# Side chains at the interface of a minibinder and a helix-turn-helix protein

A phenylalanine, set in a loop close to an aspartate, gave this binding site an aromatic surface with a negative charge beside it. It belonged to the target, a helix-turn-helix type 11 domain-containing protein from Bacillales.

Target sequence: MDGKDRANMEQTRRHEGSTRQTILTLLKTRGPSHAGYLARTLGMTEMGVRRHLNTLEKDGFVELSVVRQPMGRPSHVYTLTEASAALFPSNYHTLTLDLLDELDDRQVIDQVFEGRKRKLLERYGPRMSEKSLEQRVQELAAIQNKGGYMVEVEAHSVEGYVFNEYNCPIARVADRYQQACQCELELFRQLLGTRVERTECLAKGGGRCSYQIGSQVSADE

Starting minibinder, 63 residues: QEPLTRDENHFYLQMAYRAIYARFEEAQGRSPSFRELKAAAREFEADYPEPLEVIKEHLRAQR

Computed backbone of the complex, before any changes:
Amino acid sequence: MDGKDRANMEQTRRHEGSTRQTILTLLKTRGPSHAGYLARTLGMTEMGVRRHLNTLEKDGFVELSVVRQPMGRPSHVYTLTEASAALFPSNYHTLTLDLLDELDDRQVIDQVFEGRKRKLLERYGPRMSEKSLEQRVQELAAIQNKGGYMVEVEAHSVEGYVFNEYNCPIARVADRYQQACQCELELFRQLLGTRVERTECLAKGGGRCSYQIGSQVSADE
Amino acid sequence: QEPLTRDENHFYLQMAYRAIYARFEEAQGRSPSFRELKAAAREFEADYPEPLEVIKEHLRAQR
Repeated sequence: MDGKDRANMEQTRRHEGSTRQTILTLLKTRGPSHAGYLARTLGMTEMGVRRHLNTLEKDGFVELSVVRQPMGRPSHVYTLTEASAALFPSNYHTLTLDLLDELDDRQVIDQVFEGRKRKLLERYGPRMSEKSLEQRVQELAAIQNKGGYMVEVEAHSVEGYVFNEYNCPIARVADRYQQACQCELELFRQLLGTRVERTECLAKGGGRCSYQIGSQVSADE
Repeated sequence: QEPLTRDENHFYLQMAYRAIYARFEEAQGRSPSFRELKAAAREFEADYPEPLEVIKEHLRAQR
């Protein structure tokens, strides 16, 4: 592929991405919409808009709703999915910190984080029931990966694991309120039902958060 | 345009991660591995460059 062809492909992608963003913005600001409305608003053919809507639907950001009518064909309305929220700005960490900063009693702050831990135990505890340590470690990895922690697990023995988290999705809160990390460590201990110790920390400039689970690694390792 | 700070890059990755993860799950019906997320991120930036730039600009405005 020569430089002219690569440049043309990149320009085409930017135009298509810009059109998809405009469609997403219209759906956000105007609500559920028919392809005809979007096409008229954008100065595009209905076929062109439907191509972009199909891509957005395939990607999980838009869904088609079918409205039944007493006669004629069903009406097709496009709406944003919950997953599309990730394509728009948000600032939940600022609100969270503003709210936590209003609590000037450390005991109350500790109770807030303990309450969160308790709810996570209620949510995930049943998924650990009747499982071996190996199975519980894999289940915890799946839970944390869905939450955005980017987990890799290393097995070092039949009863010893290293659990590495390469991202902390709550880092800006955890940096100011260390209760978040303390509750996470205790949550892991309770979900796994075994010894867990944190051995590396992202907040101290490490590349990851590491946890030793189960049997201690030999001193010569 | 100013580059994102280390902290701002962290939040950008978290925002982009959720969209990349959601698209992968929709297409594959399962969770991606860490390696698969890295590959999917490059493809996502090619397909959705403007939405990600809006997120970056929002993060810069929080300074």

That phenylalanine, target F61, met binder residues A19, F44 and Y48, and all three binder helices contributed to the wider interface. Each mutant was made from the best design so far, called the parent, and compared with it. All structures and outcomes were computed rather than measured, so experiments might disagree.

## 1. Y48E

Predicted affinity for the target after Y48E was reduced. In the loop between binder helices 2 and 3, Y48 had rested against target L56, D59 and F61 and hydrogen-bonded to D59. The mutant could not be placed reliably. Glutamate probably suited this patch poorly because it lacked the ring and shared the charge of D59. The parent was kept.

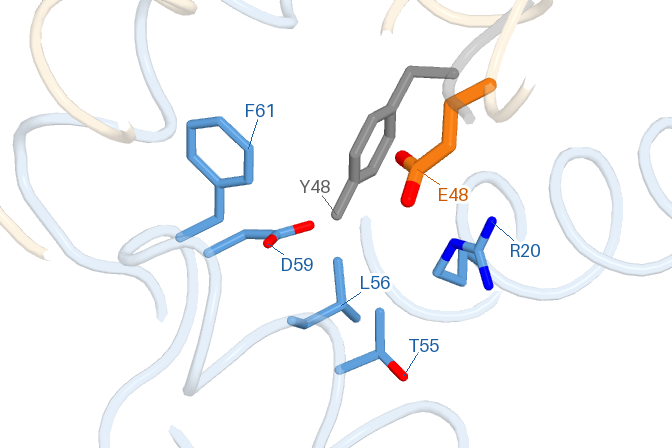
Y48E laid onto the parent's pose, with the old side chain gray, the new one orange, and target R20, T55, L56, D59 and F61 blue. In every panel, a dashed line is a polar contact in that particular model; only those that persist from model to model count as bonds in the text.

## 2. M15Q and E26A

M15Q with E26A gave what was predicted to be a far better binder. On helix 1, M15 had only grazed target A86 and S90, whereas glutamine hydrogen-bonded to S90 and to the backbone of A86 and F88. Further along that helix, E26 had lain against target D59 and G60, which alanine hardly reached. Binder Y17 also lost its packing against target G148.

An amide can satisfy exposed backbone groups, and removing an acid beside target D59 may have eased repulsion, but neither mutation was tested alone. Both were carried forward.

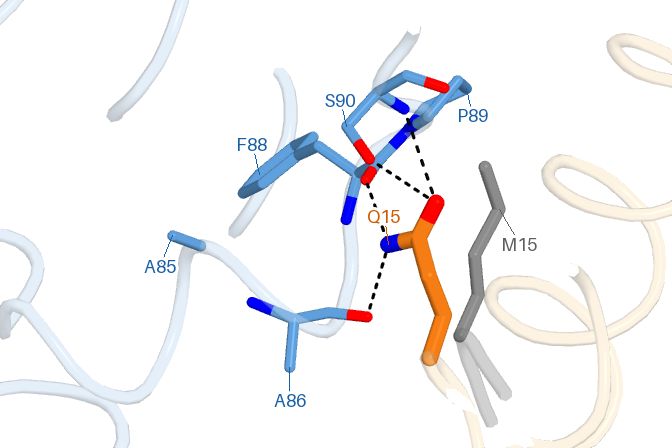
M15Q beside target A85, A86, F88, P89 and S90.

## 3. F11I

Owing to F11I, the modelled complex strengthened greatly. Isoleucine on helix 1 packed against target H93 and R172, as phenylalanine had. Around it, binder D7 gained contact with R172, while binder H10 and Q14 gained hydrogen bonds to the target's C168 backbone and N167, respectively. Binder Y21 lost its packing against target N145. The smaller hydrophobic side chain may have let its neighbours settle more closely, and this mutant became the parent.

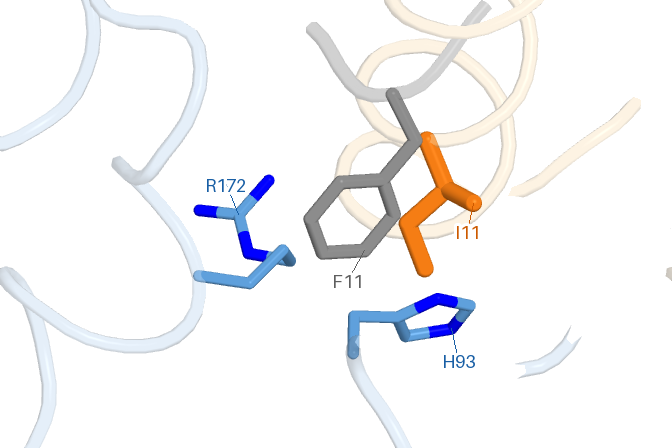
F11I with target H93 and R172.

## 4. A22S and I55T

Computed affinity after A22S and I55T was sharply reduced. A22 on helix 1 had brushed target D59, F61 and A83, and serine stayed in faint contact with D59 and A83. I55 on helix 3 had lightly touched target residues A86 to P89, but threonine made no lasting contact. Both mutations put hydroxyls near largely nonpolar surface, where shedding water may have gone uncompensated. Their shares of the loss were unclear, and neither was kept.

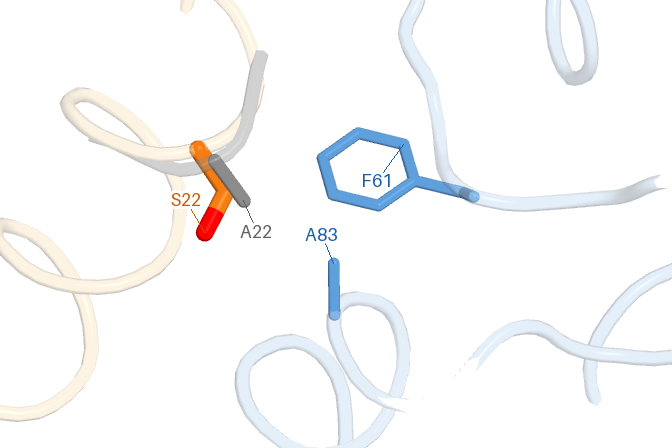
A22S near target F61 and A83.

## 5. H10E and V54E

H10E with V54E probably made a worse binder, according to the prediction. H10 on helix 1 had hydrogen-bonded to the backbone of target C168 and leaned on A171, whereas glutamate sat near the like charge of target D175. On helix 3, V54E exchanged packing against target P89 for a hydrogen bond to target Q21. Repulsion, lost packing or both could have outweighed that bond. The parent stayed.

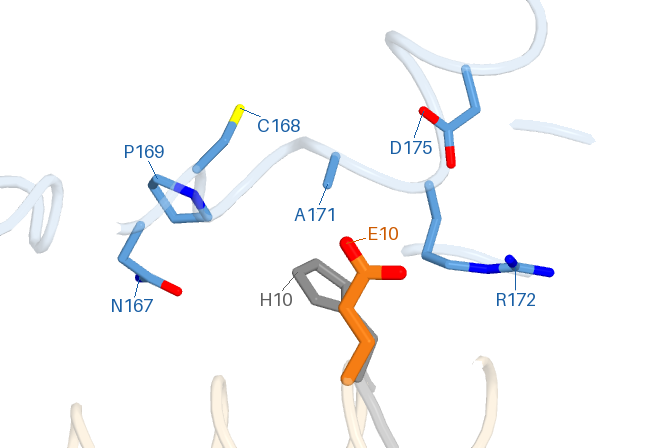
H10E among target N167, C168, P169, A171, R172 and D175.

## 6. S31N and D47W

Owing to S31N and D47W, the predicted complex weakened severely. S31, in a binder loop, had only skimmed target N145 and K146. D47 on helix 2 had formed a salt bridge with target R13 and, through its backbone, a hydrogen bond to target R20. The mutant had no dependable pose, so crowding by the bulky tryptophan remained a guess. Both mutations were dropped.

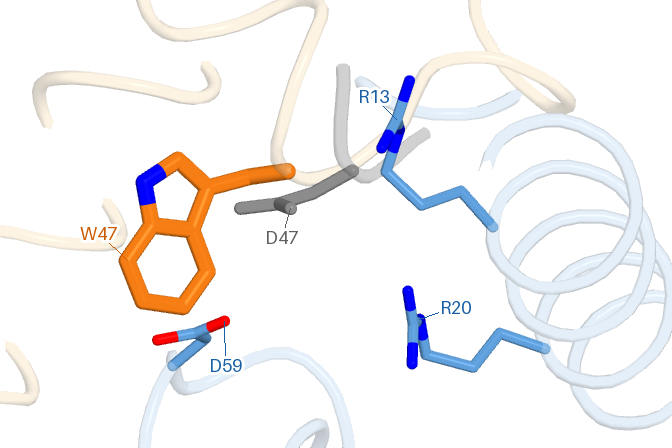
D47W with target R13, R20 and D59.

## 7. D7Q and F44V

Expected affinity after D7Q and F44V fell steeply. D7 on helix 1 had lain against target R172, and F44 on helix 2 had covered target F61 and L87. No trustworthy arrangement emerged for the mutant. Valine may have been too short to span that hydrophobic patch, and glutamine removed a negative charge beside an arginine, so either could have contributed. Neither was retained.

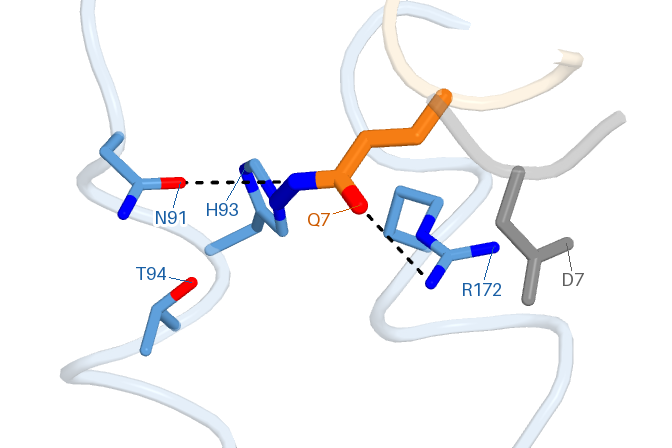
D7Q near target N91, H93, T94 and R172.

## 8. Q14G

Q14G was predicted to give a better binder. The glutamine on helix 1 had hydrogen-bonded to target N167 and packed against P169, while glycine scarcely touched these or G148. Elsewhere, binder R6 gained hydrogen bonds to the backbone of target L202 and G206, and binder E8 formed a salt bridge with target R172, although binder L37 lost its packing against target M150.

Glycine usually destabilizes a helix, but here removing the side chain may have let the start of helix 1 sit more favorably. The mutation was carried forward.

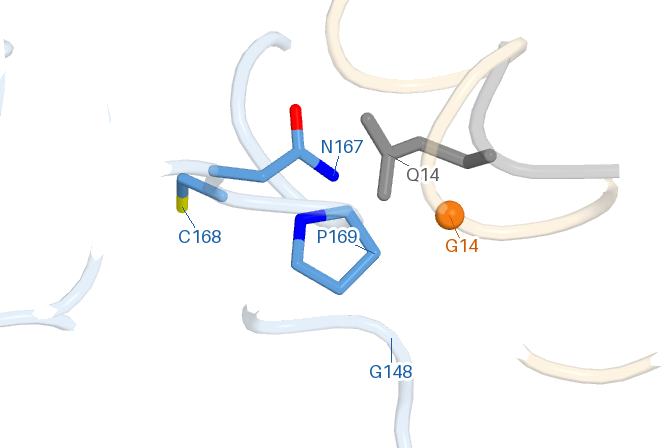
Q14G facing target G148, N167, C168 and P169.

## 9. Y17R and D47N

With Y17R and D47N, the modelled complex weakened. Y17 on helix 1 had rested on target M150, whereas arginine lay against G148. Asparagine at binder position 47 kept the backbone hydrogen bond to target R20 but lost the salt bridge to R13. Binder R18, A19 and F34 lost packing against target G147, F61 and M150, respectively, while binder Q15 and A26 gained it against A86 and D59. Poorer cover of M150 was one plausible cost, though the mutations were not separated. The parent was kept.

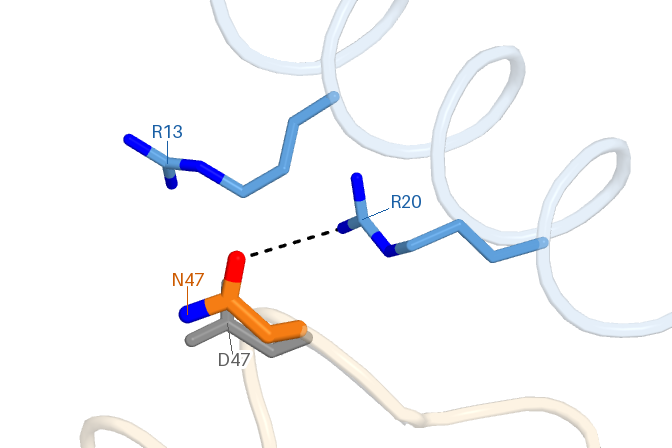
D47N beside target R13 and R20.

## 10. I55F

Predicted affinity after I55F was lower. In this parent, I55 on helix 3 fitted against target L87, F88 and P89, but phenylalanine retained only P89. Binder L13 and A19 also lost packing against target N167 and F61, respectively. Together with the earlier threonine mutant, this suggested a need for both nonpolar character and a compact shape. Isoleucine stayed.

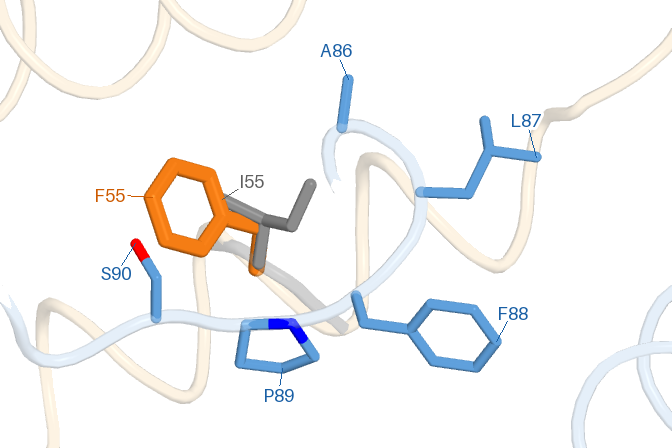
I55F alongside target A86, L87, F88, P89 and S90.

## 11. Y48K

Y48K was, by computation, probably a far worse binder. The loop tyrosine's packing against target L56, D59 and F61 and its hydrogen bond to D59 vanished, and lysine found no stable partner. Binder helix 3 gained contacts with target R20, Q21 and F61, but binder E8 lost target R172, and binder I11 lost both H93 and R172. Since either charge at position 48 fared badly, the patch seemed to prefer a ring bearing a hydroxyl. Tyrosine was retained.

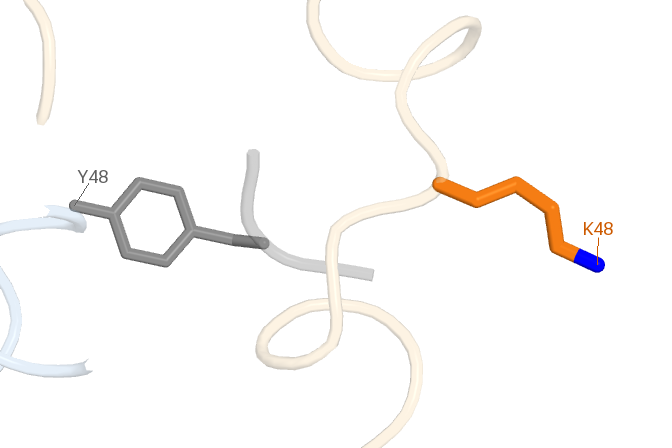
Y48K with the old binder laid onto the new pose and no target residue close enough to be drawn.

## 12. L13R

After L13R, the modelled complex held about as well as before. On helix 1, arginine packed against target M150 and N167 just as leucine had, presumably using the nonpolar part of its side chain. Binder R6 gained a salt bridge with target D175 and lost its hydrogen bond to the G206 backbone. The mutation was not adopted.

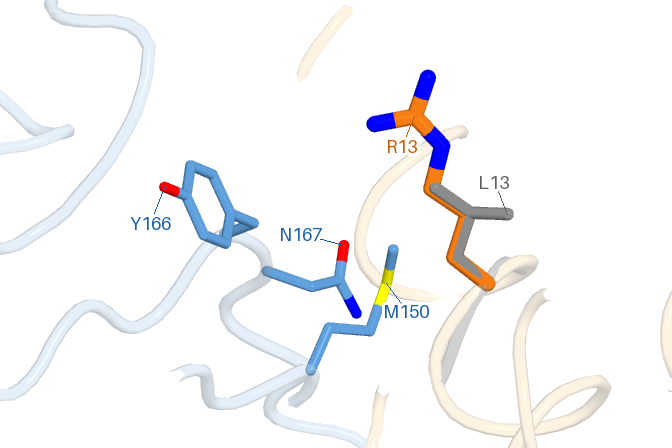
Binder L13R with target M150, Y166 and N167.

## 13. F44Y

Computed affinity after F44Y was essentially unchanged. Tyrosine on helix 2 covered target F61 and L87 as phenylalanine had, suggesting that either ring served. Binder R6 lost its bond to target G206, and binder L13 and I55 lost packing against target N167 and L87, respectively, without evident cost. The parent kept phenylalanine.

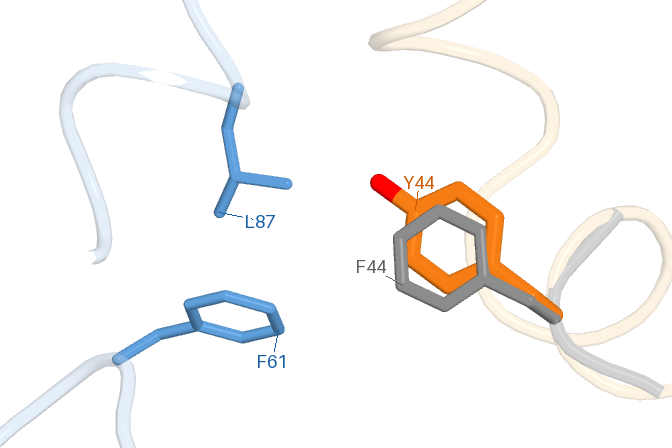
F44Y against target F61 and L87.

## 14. D47S

D47S was probably a neutral change in predicted binding. Serine on helix 2 gave up the salt bridge to target R13 and the backbone hydrogen bond to target R20, against which binder Y48 now packed. Binder R23 also lost its salt bridge to target D59, A46 its packing against R13, and E50 its hydrogen bond to S18. The contacts did not explain why this cost so little, but the aspartate appeared dispensable. The parent was unchanged.

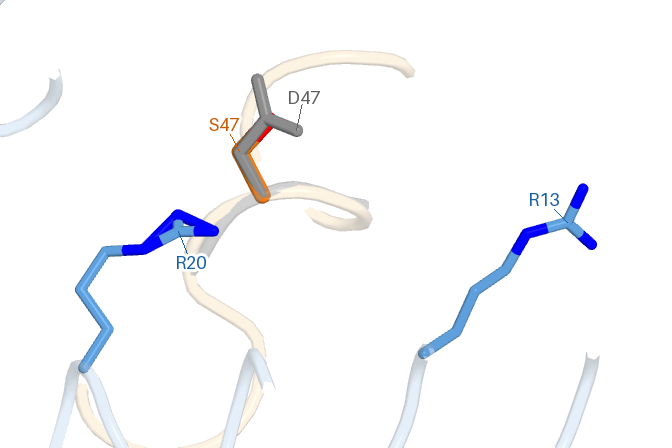
D47S near target R13 and R20.

## 15. A46E

With A46E, the predicted complex remained about as strong as before. Alanine on helix 2 had packed against target R13, and glutamate kept that contact while adding a salt bridge. Charged groups must give up water to pair, which may have cancelled the gain. The mutation was not carried forward.

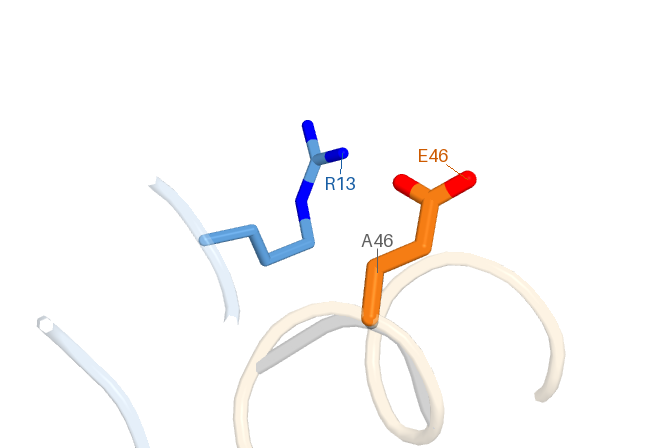
A46E beside target R13.

## The final design and what the target favored

The best design was mutant 8, which carried F11I, Q14G, M15Q and E26A and was predicted to bind far better than the start, with a confidently modelled interface.

Final sequence: QEPLTRDENHIYLGQAYRAIYARFEAAQGRSPSFRELKAAAREFEADYPEPLEVIKEHLRAQR

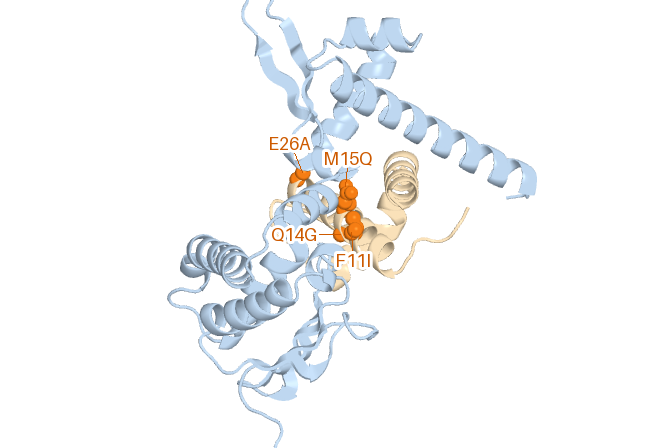
The whole final complex, with the target pale blue, the binder pale orange and the side chains that differ from the start as orange spheres.

The predictions favored nonpolar cover around target F61 and L87: tyrosine at binder position 48, which also hydrogen-bonded to target D59, an aromatic ring at 44, and isoleucine at 55. On helix 1 they favored reduced bulk, with isoleucine at 11 against target H93 and R172 and glycine at 14 opposite N167 and P169. An amide at binder position 15 and alanine at 26 were supported as a pair. Binder positions 13, 46 and 47 tolerated arginine, glutamate and serine, respectively, and salt bridges to target R13 made little predicted difference.

The predictions disfavored either charge at binder position 48 and phenylalanine at 55. Less certainly, because the mutations came in pairs, they argued against an acid at 10 near target D175, arginine at 17, a short side chain at 44, tryptophan at 47, and polar replacements at 22, 54 and 55.